Substitutions in a minibinder against a Clp ATPase C-terminal domain

The surface this binder covers is mostly helical: a hydrophobic patch of leucine, alanine, isoleucine and valine, with an aspartate beside it and basic side chains around the rim. It belongs to a Clp ATPase C-terminal domain-containing protein from Parcubacteria group bacterium CG23_combo_of_CG06-09_8_20_14_all_35_6. The complexes described here are computed models, and the binding outcomes are predictions drawn from them, not measurements.

Target sequence: MNRIDEIIIFNYLGKSEIKKIVNLELEKVVLRLKAKRINIRFTDKVKDFLAEKGFDPNLGARPLKRVIQQLILDPLALKIVTGEIKTSLPVLIDEDSGKIIFSLSEMKASKLREKVSTSSQ

Starting binder, 63 residues: DEDDEEEIRRVLEILKKIKEKAKKNGSSEKLRDVLVVYYPLTEDPDDEIRKEAEEVIKEIEKD

Co-folded model of the target and the binder:
Amino acid sequence: MNRIDEIIIFNYLGKSEIKKIVNLELEKVVLRLKAKRINIRFTDKVKDFLAEKGFDPNLGARPLKRVIQQLILDPLALKIVTGEIKTSLPVLIDEDSGKIIFSLSEMKASKLREKVSTSSQ
Amino acid sequence: DEDDEEEIRRVLEILKKIKEKAKKNGSSEKLRDVLVVYYPLTEDPDDEIRKEAEEVIKEIEKD
Repeated sequence: MNRIDEIIIFNYLGKSEIKKIVNLELEKVVLRLKAKRINIRFTDKVKDFLAEKGFDPNLGARPLKRVIQQLILDPLALKIVTGEIKTSLPVLIDEDSGKIIFSLSEMKASKLREKVSTSSQ
Repeated sequence: DEDDEEEIRRVLEILKKIKEKAKKNGSSEKLRDVLVVYYPLTEDPDDEIRKEAEEVIKEIEKD
């Protein structure tokens, strides 16, 4: 378990900066889809996963856009057009054991989430 | 670069697959909505990616 530390230490120096880039790239995606009334959210687990997967010492952050495209955007687009995901509700994008999970984010009936979004700021 | 060439083919194949599934399911409006996540392909530094992405996106938007 601990020997991951050596790889993580090297990548962690880059991962701090990569995580900032992850947030910027995800924000761009959120804004593009929001313009089409498609609301998505990313958990911290997904952000950490992308920071880990999207860094390569030789390529920098270039793999990040490809990882986002391949693991998130392509499956999301496919699921939306096939009807597997309904865009009438916000879509929560999560990660579990190396796998990206898409689920509908339930809004509590007692609150308008559009009014006070926990992550829209 | 061979990795870039394989990636180009994969991205274009996915976009074509999404187009075909949208046509099959009658969800052309949803296809046009998700297309925004593919617009960056039209700015790709690779000429082949740009040209093919522009063609596929143009066809989708004209339907």

In the starting model, the binder's first helix lays I18, K21 and A22 over the target stretch from A77 to T82, while its D4 forms salt bridges with target R62 and R66. The second helix brings V34, V36 and V37 against a surface that includes target L33, L73 and I80, and its Y38 hydrogen bonds to target D74. This design is our first running best.

1. We begin with D33L, in the second helix, where the aspartate rests against target K36. The change is predicted to hurt binding badly, and the starting design stays. The candidate cannot be placed reliably on the target, so there are no new contacts to read. An acid probably suits the neighboring lysine better than a leucine does, even without a modeled salt bridge.

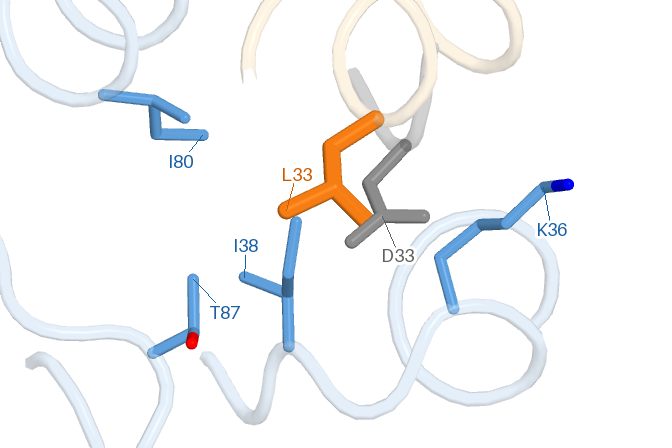
D33L near target K36, I38, I80 and T87, with the old side chain in gray, the new one in orange and target residues in blue. Only one of the repeated predictions is pictured each time, with dashes for its possible hydrogen bonds; only those that persist from model to model count as bonds in the text.

2. This candidate combines D4E and N25V in the first helix. D4 pairs with target R62 and R66, while N25 only grazes target V81 and T82. Against the running best, the pair is predicted to leave a far poorer binder, and neither is kept. The binding geometry becomes uncertain. A longer acid might misalign the salt bridges, or valine might disturb the end of the helix, but we cannot separate the two.

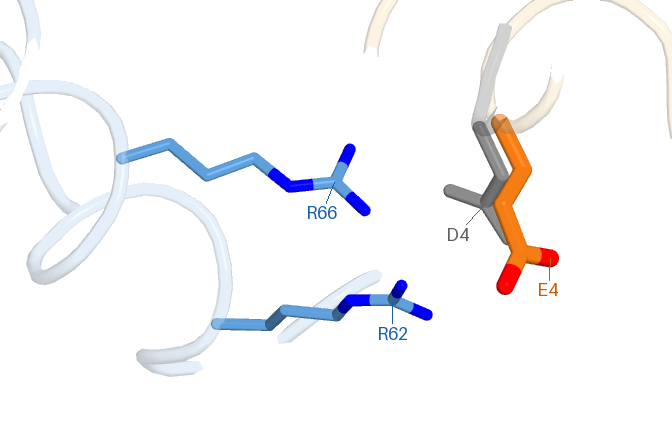
D4E beside target R62 and R66, with the variant laid onto the earlier design's pose.

3. K30R replaces a second-helix lysine that leans on target I80. In the model, this variant binds less tightly than the running best, so the lysine stays. The arginine keeps the positive charge and still meets I80, which leaves the loss unexplained by the contacts.

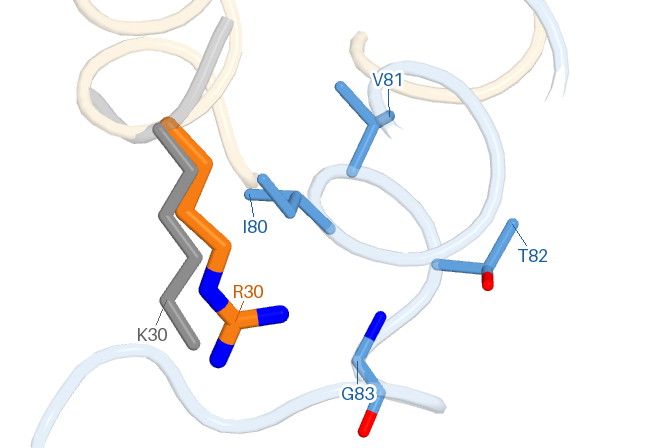
K30R with target I80, V81, T82 and G83.

4. Y38W enlarges the second-helix aromatic that hydrogen bonds to target D74 and lies against both D74 and A77. The variant's predicted binding underperforms the running best, and it is set aside. Tryptophan keeps the hydrogen bond and the A77 contact but loses the packing against D74. The backbone of binder V37 gains a hydrogen bond to target Q69, while binder A22 and D33 let go of target V81 and K36, respectively. The larger ring may shift how the helices sit.

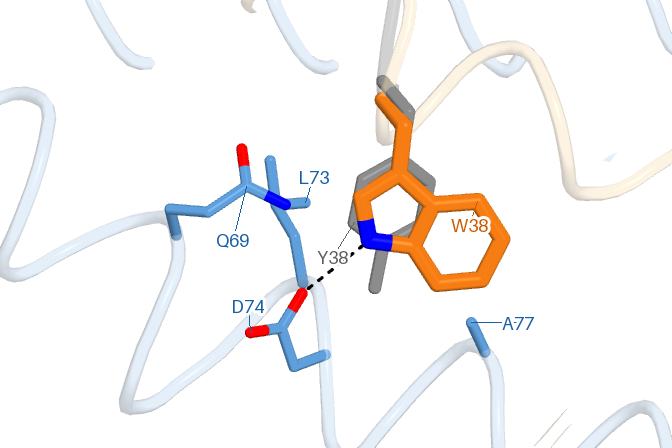
Y38W among target Q69, L73, D74 and A77.

5. I14R puts a positive charge in the first helix, where the isoleucine sits against target D74. Relative to the running best, I14R is predicted to bind better, and it is carried forward. The arginine still lies along D74 and now forms a salt bridge with it. Binder V11 also reaches target Q69, although binder K30 and D33 lose touch with target I80 and K36. The likely gain is that a carboxylate once faced with hydrocarbon now has a countercharge.

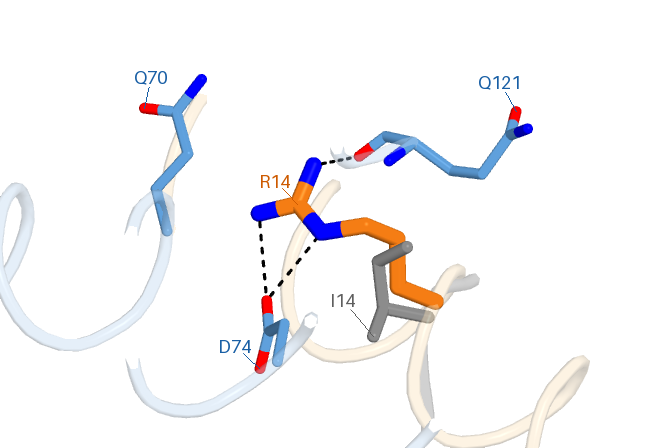
I14R with target Q70, D74 and Q121.

6. S27M alters the start of the second helix, where the serine touches target V81 and hydrogen bonds to its backbone. The change hurts predicted binding, so the I14R design remains the running best. Methionine keeps the V81 contact but has no hydroxyl for the hydrogen bond. Binder K30 regains target I80 and bonds to target T87, apparently too little to compensate.

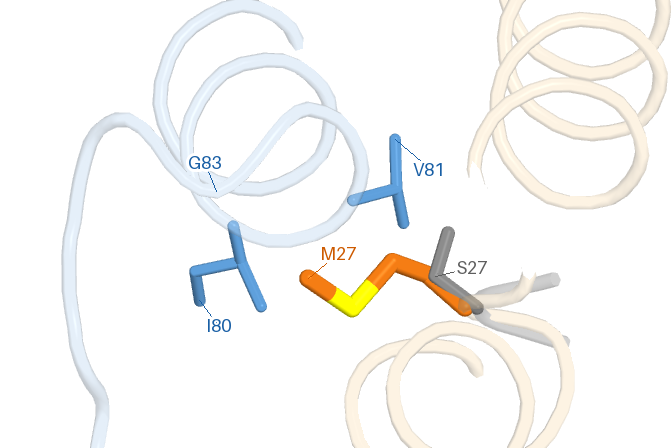
S27M next to target I80, V81 and G83.

7. E7M removes a first-helix acid that, in the running best, only brushes target R66. The substitution is expected to leave a much poorer binder and is dropped. No dependable arrangement of the complex emerges. So slight a contact does not explain the loss, though the glutamate may matter through longer-range attraction to the target's arginines.

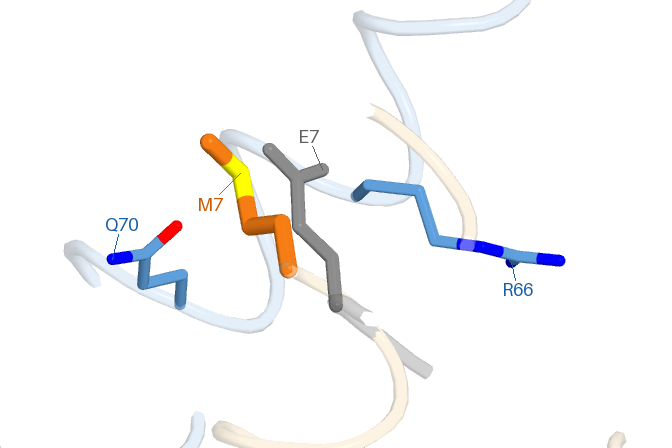
E7M near target R66 and Q70, with the variant superposed on the earlier design's pose.

8. V34M lengthens a second-helix side chain that meets target A77 and I80. The modeled variant binds more tightly than the running best and takes its place, with I14R retained. Methionine holds those contacts and extends to target L33 and L76. Binder I18, K30 and D33 also recover contacts with target A77, I80 and K36, respectively. The flexible, unbranched chain seems to fill hydrophobic space that valine cannot reach.

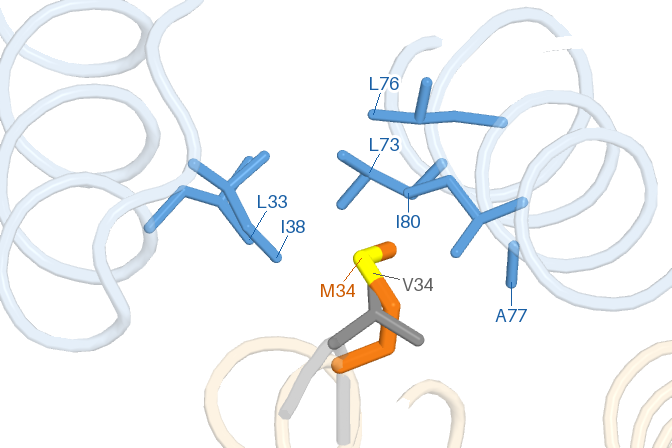
V34M among target L33, I38, L73, L76, A77 and I80.

9. D33L comes up again, now alongside binder R14 and M34, with the aspartate resting against target K36. The variant's computed binding falls far short of the running best, and D33 stays. Again the binder finds no well-defined position. The same result in two backgrounds suggests that the trouble lies in the swap itself.

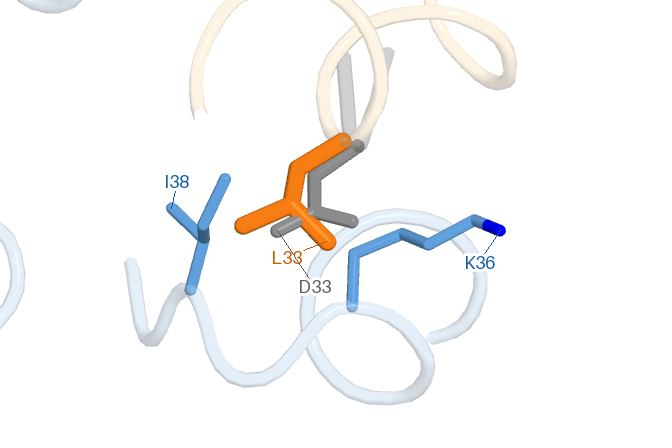
D33L with target K36 and I38.

10. D3E in the first helix comes together with P40D in the second. Neither original residue has a steady target contact in the running best. The pair is predicted to bind better, and both substitutions join the running best. E3 still has no consistent partner, but D40 forms a salt bridge with target R32. That bridge is a plausible explanation, as is removing a proline from a helix, but neither substitution is tested alone.

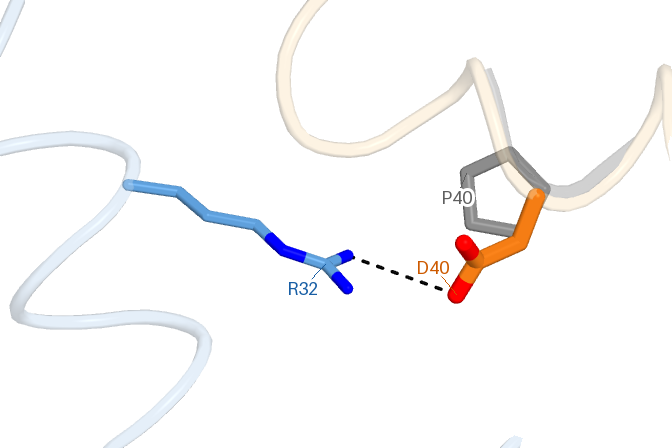
P40D beside target R32.

11. L41A trims a second-helix leucine that makes no lasting contact with the target. The change is predicted to hurt binding severely and is not kept. The resulting complex is too uncertain to interpret, and interface contacts offer no explanation. The leucine may support the binder's own fold.

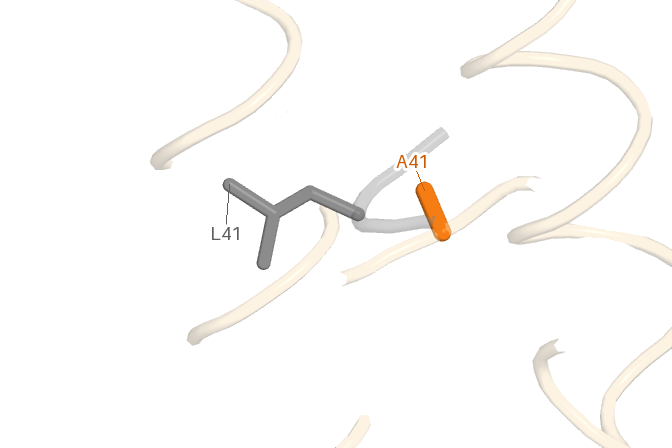
L41A, with no target residue close enough to be drawn.

12. I18K introduces a charge where the first helix lies across target D74, A77, L78 and V81. Against the running best, it is predicted to leave a much weaker binder, so the isoleucine stays. The model settles on no clear binding mode. Although D74 is nearby, the site is mostly nonpolar, and burying a lysine there is probably costly.

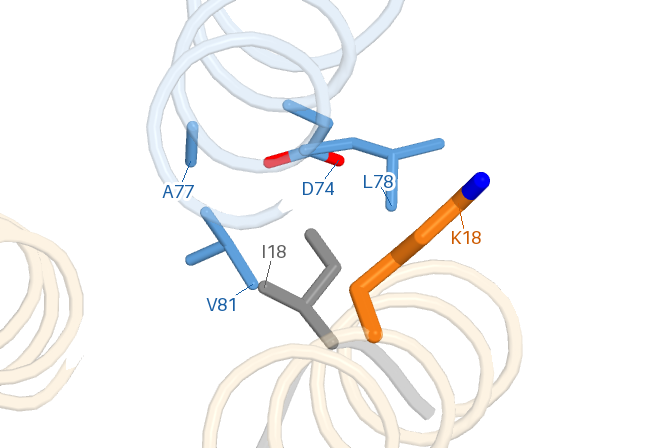
I18K with target D74, A77, L78 and V81, the variant overlaid on the earlier design's pose.

13. L31F replaces a second-helix leucine in contact with target V81. This variant is computed to bind far less tightly than the running best and is discarded. Phenylalanine still touches V81, but binder K21 no longer does. The rigid ring may crowd the side chains gathered around that valine, though the visible change is small for so large a loss.

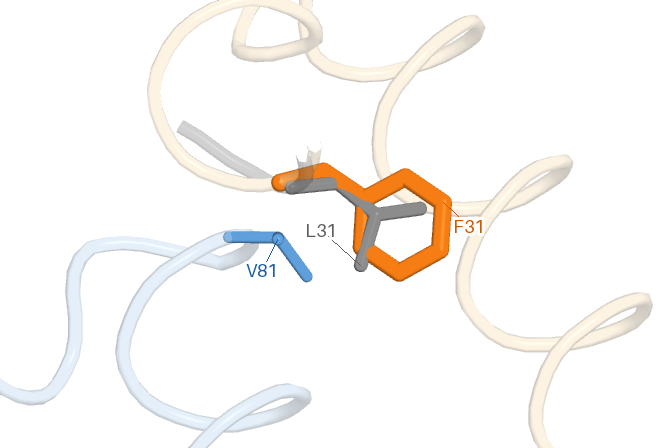
L31F beside target V81.

14. E43Q in the second helix and E61A in the third each remove an acid with no regular target contact. The variant's predicted binding underperforms the running best by a wide margin, and both glutamates stay. Its placement on the target is unreliable, and the contacts do not say why. Overall charge or helix stability could be involved, through either substitution or both.

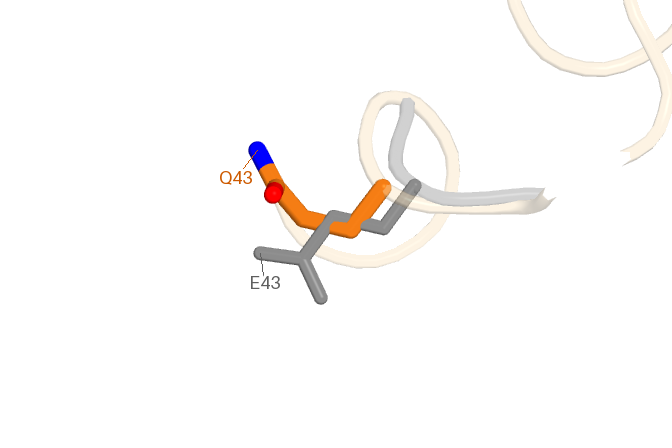
E43Q, with the variant laid onto the earlier design's pose and no target residue near enough to be drawn.

15. K21S shortens a first-helix lysine that runs along target V81 and T82. Relative to the running best, it is expected to bind far worse, and it is not carried forward. There is no trustworthy complex to inspect. Lysine's long aliphatic stem probably covers this edge of the patch in a way that serine cannot, and serine is also a poorer helix former.

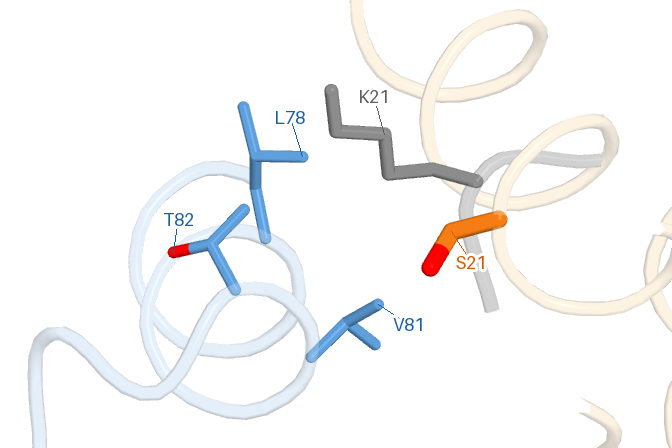
K21S near target L78, V81 and T82.

16. A22T adds a hydroxyl and a branch where the first helix's alanine meets target V81. In the prediction, the change hurts binding greatly, and the alanine stays. The binder's position is left unresolved. Space may be too tight for threonine, whose branching also tends to be unfavorable in helices.

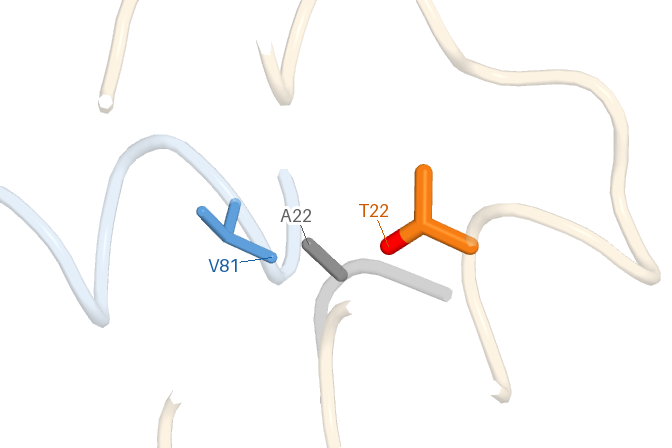
A22T next to target V81.

17. I18S puts a small polar residue in place of the isoleucine spanning target D74, A77, L78 and V81. It is predicted to leave a far poorer binder, and the running best stands. As with lysine, no convincing bound arrangement appears. Since a long charged residue and a short neutral one both fare badly, the common cause is probably lost hydrophobic packing.

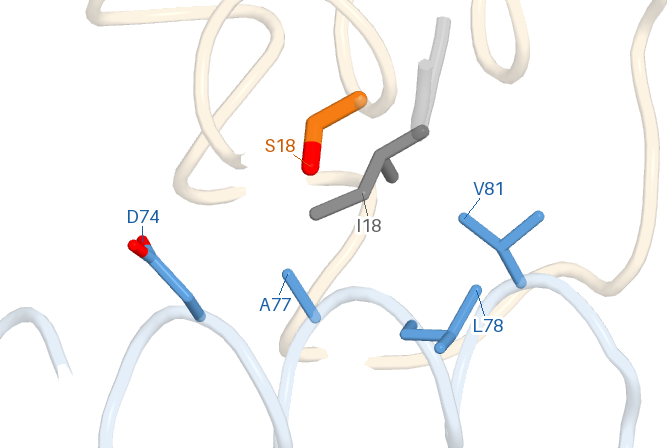
I18S with target D74, A77, L78 and V81, the variant superposed on the earlier design's pose.

The best design overall is candidate 10, which carries D3E, I14R, V34M and P40D. It is predicted to bind far better than the starting design, and its interface is modeled with confidence.

Final binder: DEEDEEEIRRVLERLKKIKEKAKKNGSSEKLRDMLVVYYDLTEDPDDEIRKEAEEVIKEIEKD

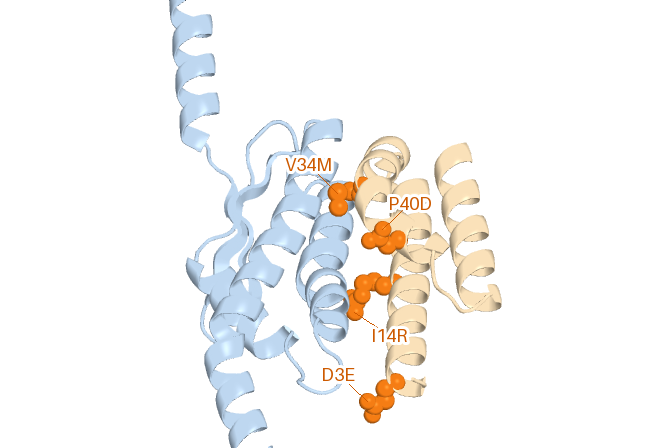
The whole final complex, with the target in pale blue, the binder in pale orange and the side chains that differ from the start as orange spheres.

The predictions favor a closely fitted hydrophobic center with complementary charges around it. In the center, that means isoleucine at binder position 18, over target A77, L78 and V81, and a long, flexible methionine at 34, which in the final model reaches target L33, I38, L76, A77 and I80. Binder V36 and V37 extend this surface, though neither is varied. Around target V81, the models prefer the binder's long K21, small A22 and aliphatic L31, with S27 hydrogen bonding to the target backbone, as N25 also does in the final design.

At the rim, the predictions favor binder R14 and Y38 as partners for target D74, and acids facing the target's basic residues: D4 and E7 toward the R62 and R66 patch, D33 beside K36, and D40 opposite R32. The evidence for D4 and D40 comes only from their modeled salt bridges and from paired substitutions. The models argue against polar residues at binder position 18, shortening K21, adding bulk at 22, 27, 30, 31 or 38, and making the acids at 7 or 33 hydrophobic. They also disfavor trimming L41 or neutralizing E43 and E61 together, so a residue with no steady target contact is not necessarily free to change.